# Reading a minibinder interface on kanamycin nucleotidyltransferase

A lone tryptophan sits among the helices of this binding site on a *Calothrix* kanamycin nucleotidyltransferase. Aliphatic and charged side chains surround it, and the site continues along the loop that ends the target chain.

The target sequence, possibly a single domain of the protein, is: MDEDWAITHGAYFDLKLLHGSHDFFIKLQNTLESLPQELFVDAIREIIIGNIYEDIGKLRNSRLTSNMGYLPILACGIAEQGALAIGLAHKKCYSTRALMLKESLEFENRPQGYLELCKIVMDGKLNDFDTIAKTIEMFWVGLVEWALENDFNLEKRCIAPI

The starting design, an 86-residue minibinder, is: SRKEYIKKAREIIRELLEEAKEELGNVDEDYYLKMEKYVDYVLEKYKEKLKEKGITDEEELEEYIDDIKQLVILDMSVFYAENIEK

Folding the sequences together gives this model.
């Protein structure tokens, strides 16, 4: 069963359908807009908790071990994962992978720090490792707060005390 | 409401993270061990606060701790960005 497939793989499916037909893209977008909200929330949580959180750990460990050449790779990957989360939050399929970051920036409701991260990636300013690390860390703070503000279920299984 | 509960829980967690910083320090070359120690500290202290509110059954306490653990981990990760790593 793949009840998450359309949402989780919908974003990836659109990325893999860079040469797909326009009509299929429109039909996929309409389908995504009809799906229950909890499917989008679960997918966004998986991106943030499952993917970006782990990449933040890799950033921190790479800095502690002076593996700074990994930071540009992390910046690009985290920016793309951020775009996927933003797209899911707006139930939007991006036109192509090549336009994903640009199109994600058209949404006003996005994590603080995301624009700055996209700028260093898209402008190729990837040789100032301290700036990369600071930008990613500020984005991480903004992403967590954005997700909690939008009720994206990052705190799953919280139970109020008696 | 759930939002109010989460807000209050995060306030407590942030206070406990500041206590953890004072007790455990911020000098540790092993990032993952540091994360684990801070999270464990906060969870133990949070459990003590639940007991102060009258929740004494150990199985019930562990259920509350398991349910808040994800939020503690997230808040520690944010805390790290602001207070431990530059």
């Amino acid at each position: 069963m793949d009840e998450d497939w359309a949402i989780t793989h919908g974003a990836y499916f659109d990325l893999k359908l860079l040469h797909g037909s326009h009509d299929f893209f429109i039909k996929l977008q309409n389908t995504l807009e009809s799906l229950p909200q909890e499917l989008f929330v679960d997918a966004i949580r998986e991106i943030i908790i499952g993917n970006i959180y782990e990449d933040i750990g890799k950033l921190r460990n790479s800095r502690l071990t002076s593996n700074m050449g990994y930071l540009p790779i992390l910046a690009c990957g985290i920016a793309e994962q951020g775009a996927l989360a933003i797209g899911l939050a707006h139930k939007k399929c991006y036109s192509t992978r090549a336009l994903m970051l640009k199109e994600s920036l058209e949404f006003e409701n996005r994590p603080q720090g995301y624009l700055e991260l996209c700028k260093i990636v898209m402008d190729g300013k990837l040789n100032d490792f301290d700036t990369i690390a600071k930008t990613i860390e500020m984005f991480w703070v903004g992403l967590v707060e954005w997700a909690l503000e939008n009720d994206f279920n990052l705190e799953k299984r919280c139970i109020a005390p008696i | 409401s759930r939002k109010e509960y989460i807000k209050k829980a995060r306030e407590i967690i942030r206070e406990l993270l500041e206590e953890a910083k004072e007790e455990l320090g911020n000098v540790d070359e092993d990032y993952y061990l540091k994360m684990e120690k801070y999270v464990d500290y906060v969870l133990e202290k949070y459990k003590e606060k639940l007991k102060e509110k009258g929740i004494t059954d150990e199985e019930e306490l562990e259920e509350y701790i398991d349910d808040i653990k994800q939020l503690v981990i997230l808040d520690m990760s944010v805390f790290y960005a602001e207070n431990i790593e530059k």

Every structure and outcome here comes from comparing computer predictions, and none is measured.

At the start, the binder's third helix lies across the target's I49, Y53 and W140, the tryptophan. Its first helix pairs charges with the target's E145, D151 and E155, and its second helix meets the target's G57 and R60. All three helices touch the target's tail, which runs from D151 to I162. Changes always refer to binder residues, and each variant is built on the best design so far.

## Y5T/R10A/D67P/I73V

In comparison to the starting design, the binder carrying Y5T/R10A/D67P/I73V shows a large predicted loss of affinity. No reliable pose emerges, so only the old contacts can guide us. Y5 and D67 lie against the target's tail, R10 forms a salt bridge with its E145, and I73 touches its Y53. Smaller side chains could lose these contacts, and proline may disrupt the third helix.

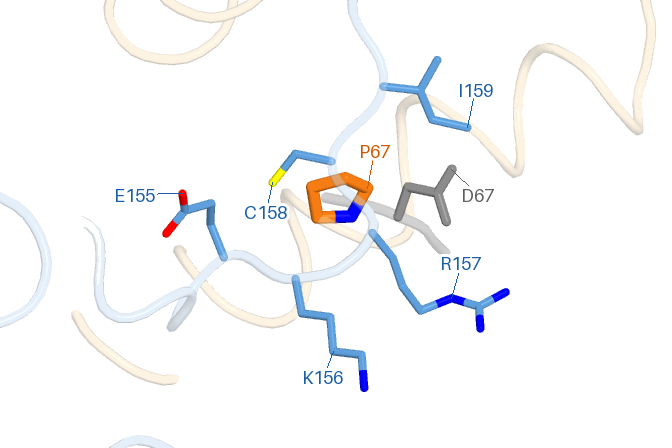
D67P near target E155 to I159, with the variant overlaid on the earlier pose; old side chains are gray, new ones orange and target residues blue. Here and below, any dashes link polar atoms that lie close in one sampled model; the discussion ignores those that don't recur across predictions.

## R2F/E29I/Y64N/Q70L

The thing to know about R2F/E29I/Y64N/Q70L is that it weakens the predicted interaction. F2 rests against target N153 and R157 but cannot keep the arginine's salt bridge to E155. N64 retains target I159 while losing A160 and P161, and L70 only grazes target I49. Closer contact between I29 and target L64 apparently does not compensate.

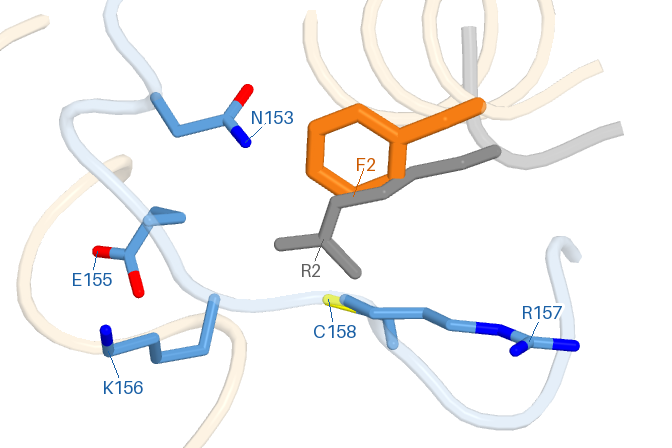
R2F beside target N153, E155 and R157.

## D67Q/A81G

Against the target, the D67Q/A81G variant is predicted to perform on par with the starting design. Q67 keeps target R157 but lets go of C158, and G81 draws away from target E137. These contacts seem to matter little here, and the starting design stays in place.

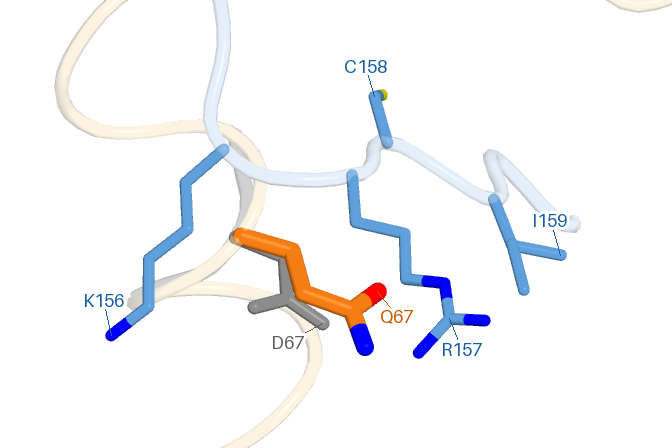
D67Q beside target K156 to I159.

## L50K/I55T/Y64L/I68E

Compared with the starting design, L50K/I55T/Y64L/I68E brings a large loss of predicted affinity, with no dependable pose. The original L50, I55 and Y64 all meet target P161, and I68 meets target C158. Putting charged and polar groups into this largely nonpolar cradle plausibly spoils its fit to the tail.

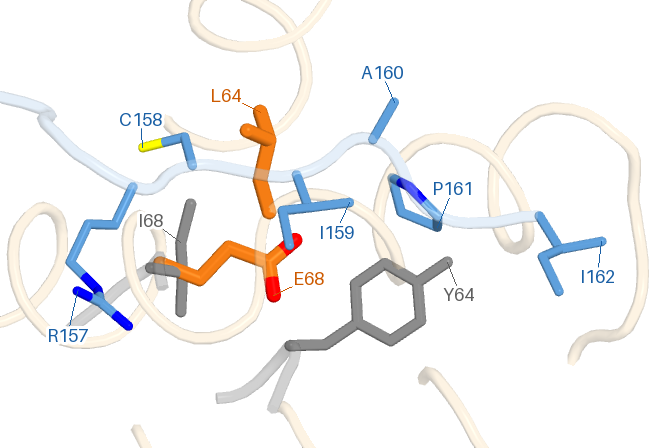
Y64L and I68E near target R157 to I162, with the variant overlaid on the earlier pose.

## Y64F/L74F

The point about Y64F/L74F is that it weakens the modelled interaction. F64 keeps target P161 but loses I159 and A160. F74 stays against target I49 and W140, exchanging L154 for Y53. Even conservative changes can disturb a fit, although the missing hydroxyl and the added bulk cannot be judged separately here.

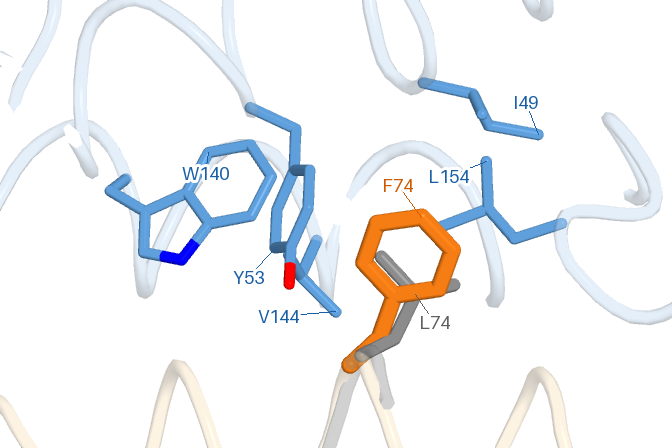
L74F among target I49, Y53, W140 and L154.

## L71R/E85L

The L71R/E85L variant is predicted to perform better than the starting design. L71 merely leans on the acidic target E155, whereas R71 forms a salt bridge with it. Binder R2 now hydrogen-bonds to that residue's backbone. L85 gives up a salt bridge to target R63 and finds no stable partner, so the charge match at 71 is the likelier source of the gain. Both changes carry forward in the new best design so far.

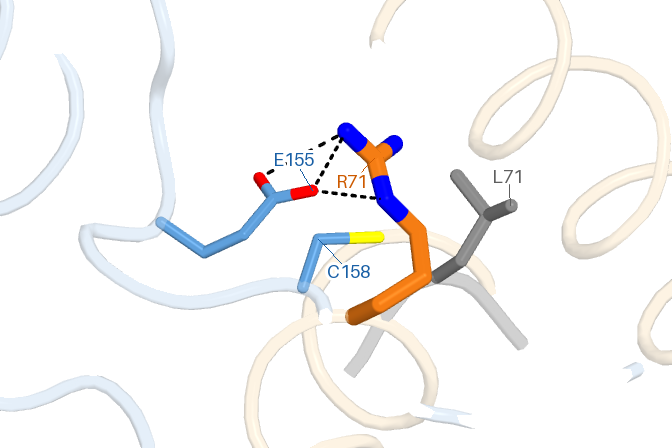
L71R beside target E155 and C158.

## R2Y/S77N

In comparison to the best design so far, R2Y/S77N shows a large predicted loss of affinity and yields no trustworthy pose. R2 hydrogen-bonds to target N153 and the E155 backbone. S77 nestles against target Y53 and W140, hydrogen-bonding to R60 and W140. Asparagine may be too large for that spot, and tyrosine may be unable to copy the arginine's bonds.

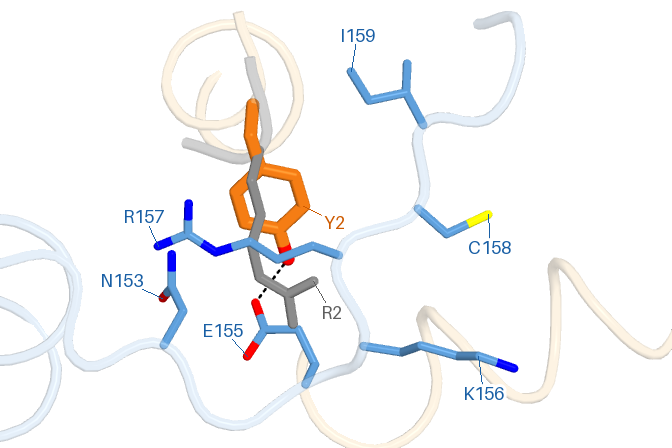
R2Y beside target N153 and E155 to I159.

## R2G/E82D

What R2G/E82D does is weaken the predicted interaction. G2 loses the arginine's hold on target N153 and E155, and the shorter D82 no longer reaches target V141. Neither finds a replacement partner, which suggests that reach matters at one or both positions.

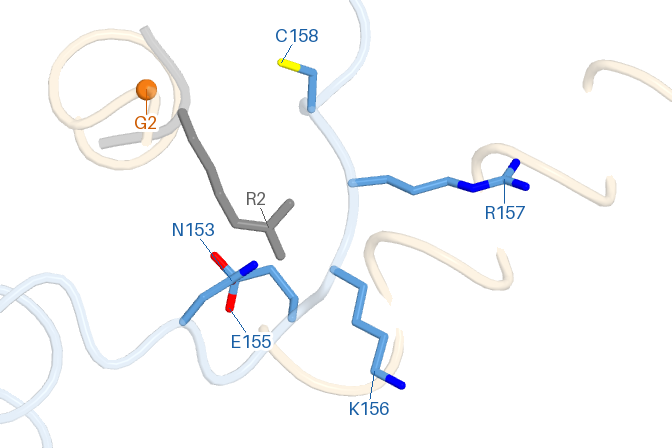
R2G beside target N153 and E155 to C158.

## R2K/Y5V/K7W/K86Y

Against the target, R2K/Y5V/K7W/K86Y is predicted to perform far worse than the best design so far, and its placement is uncertain. K7 and K86 have little or no target contact to lose. Suspicion therefore falls on K2, which keeps the charge but lacks arginine's branched hydrogen-bonding group, and on V5, which removes the ring lying against target C158.

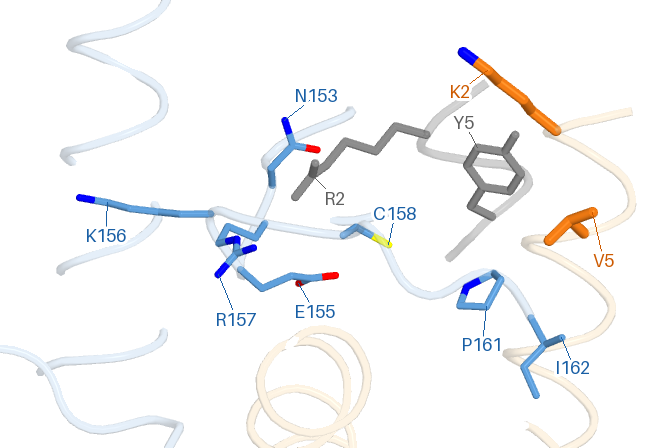
R2K and Y5V near target N153, E155 and C158, with the variant overlaid on the earlier pose.

## K34L/M35Q/E63M/Q70F

Relative to the best design so far, the binder carrying K34L/M35Q/E63M/Q70F shows a predicted gain in affinity. Q35 hydrogen-bonds to target Y53, which the methionine only brushes. M63 reaches target I159, where the glutamate has no partner, and F70 adds target I49 to the existing E155 contact. Position 34 stays off the interface.

Nonpolar side chains meeting isoleucines make chemical sense, though no single change can claim the gain. The whole set carries forward.

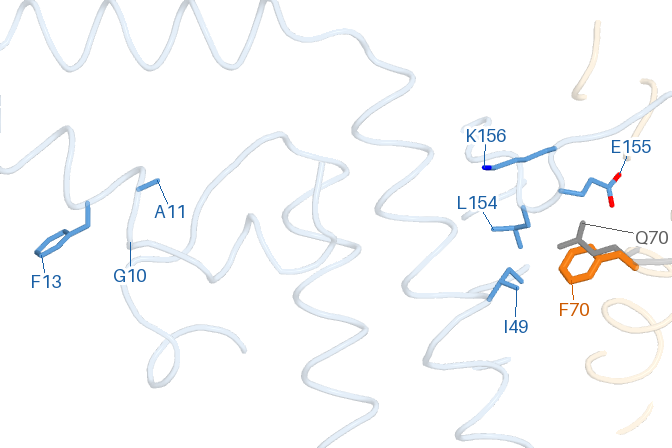
Q70F among target F13, I49, L154 and E155.

## K49Y/E82Q

The thing to know about K49Y/E82Q is that it strengthens the predicted interaction. K49 hardly reaches target I162, while Y49 lies against it and hydrogen-bonds to its backbone. Q82 keeps the glutamate's contact with target V141. The tyrosine's combination of ring and hydroxyl is the more visible explanation, and both changes join the best design so far.

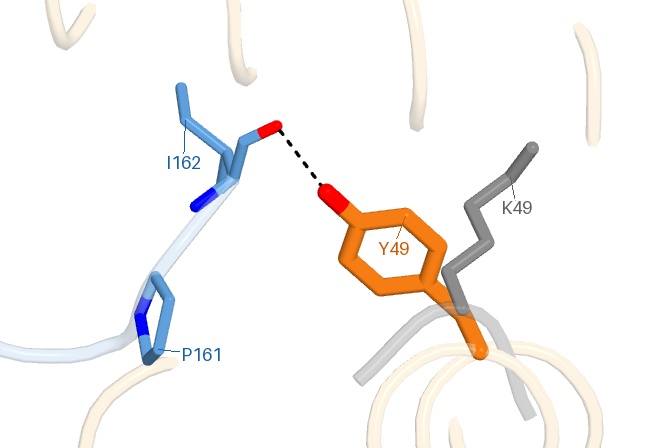
K49Y beside target P161 and I162.

## Y31L/A81G

The Y31L/A81G variant is expected to perform worse against the target than the best design so far. L31 still touches target R60 and adds N61, G81 loses target E137, and the whole binder shifts. A81G appears earlier in a neutral variant, which tentatively points to the loss of the ring at 31. Aromatic faces often pair well with arginine.

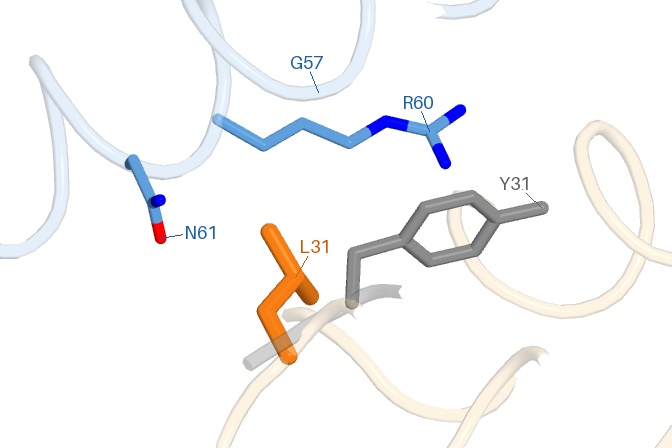
Y31L beside target G57, R60 and N61, with the earlier binder overlaid on the new pose.

## Y5Q/S77A/V78S/L85F

Next to the best design so far, Y5Q/S77A/V78S/L85F shows a large loss of predicted affinity. Q5 abandons the tyrosine's contacts with target C158, A160 and I162. A77 still fits against target Y53 and W140 but loses the side-chain hydrogen bonds. S78 bonds to W140 at the expense of nonpolar contact with target V141 and V144. F85 spreads over more of the target, including R63 and K134, yet this apparently cannot offset the losses.

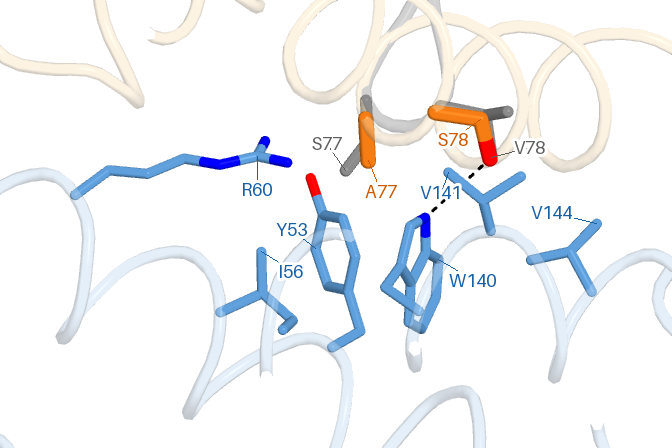
S77A and V78S among target Y53, R60, W140, V141 and V144.

## K3R/D30E/I55Y/R71Q

The effect of K3R/D30E/I55Y/R71Q is to weaken the modelled interaction sharply. R3 keeps the salt bridge to target D151 but loses L148 and E149, and Q71 forfeits the bridge to target E155. E30 stays against target L64, while Y55 gains a hydrogen bond to the target's P161 backbone. The loss fits the idea that a positive charge at 71 matters, without isolating it.

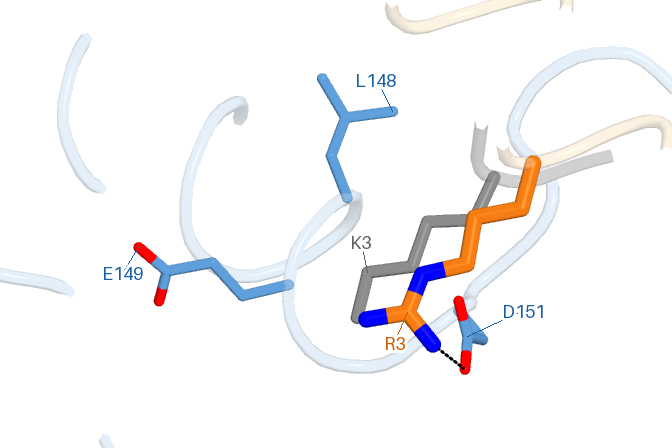
K3R beside target L148, E149 and D151.

## Y31K/L50F

Against the target, Y31K/L50F is predicted to perform far worse than the best design so far. K31 loses contact with target R60, perhaps because like charges repel. F50 still meets target P161, as the leucine does. Binder D30, Y32 and Q35 also lose target contacts, suggesting that the start of the second helix loosens.

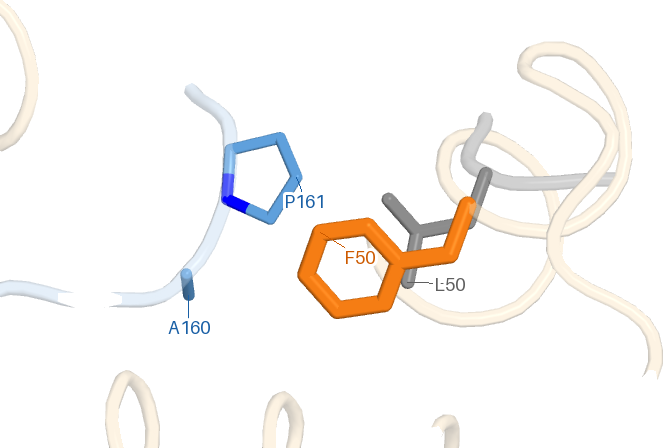
L50F beside target A160 and P161.

## R10E/S77V

In comparison to the best design so far, R10E/S77V shows a large predicted loss of affinity, and no convincing pose is found. E10 would put a negative charge opposite target E145, the arginine's salt-bridge partner. V77 lacks the serine hydroxyl and adds a branch beside target W140. Either could account for the result.

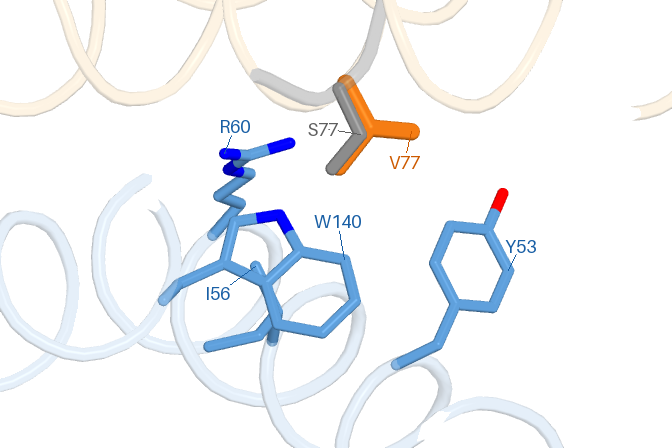
S77V near target Y53, I56, R60 and W140, with the variant overlaid on the earlier pose.

## The resulting design

The best design overall carries K34L/M35Q/K49Y/E63M/Q70F/L71R/E82Q/E85L. Its interface is modelled with confidence, and its predicted binding is far better than that of the starting design.

Its sequence is: SRKEYIKKAREIIRELLEEAKEELGNVDEDYYLLQEKYVDYVLEKYKEYLKEKGITDEEELEMYIDDIKFRVILDMSVFYAQNILK

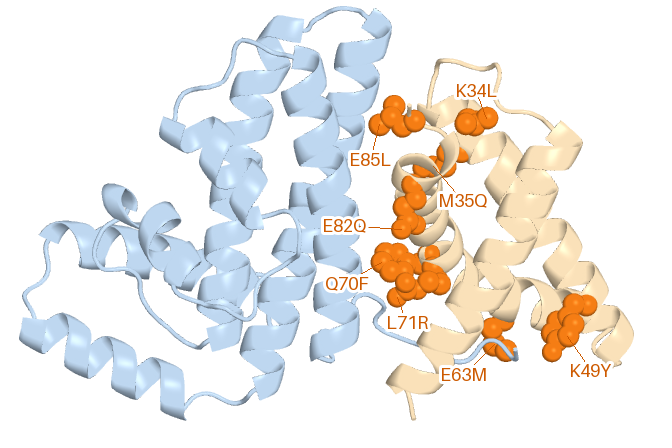
The final complex, with the target pale blue, the binder pale orange and side chains that differ from the start as orange spheres.

## What this target wants

Because every variant combines changes, preferences at single positions remain inferences. Around target W140, the predictions favor a small hydrogen-bonding serine at binder position 77, with aliphatic L74 and V78 beside it. Nearby, they favor a binder tyrosine at 31 against target R60, glutamine at 35 for target Y53, and phenylalanine at 70 against target I49.

Along the acidic stretch from target E145 to E155, they favor positive binder residues: R2, K3, R10 and R71. For the tail from target C158 to I162, they favor the binder's tyrosines at 5, 49 and 64, supported by nonpolar L50, M63 and I68.

The predictions argue against replacing binder S77 or R2, shrinking those tyrosines, placing like charges opposite target E145 or R60, and introducing charges into the cradle around target P161. New contacts at the edges do not appear to repay the loss of these central ones.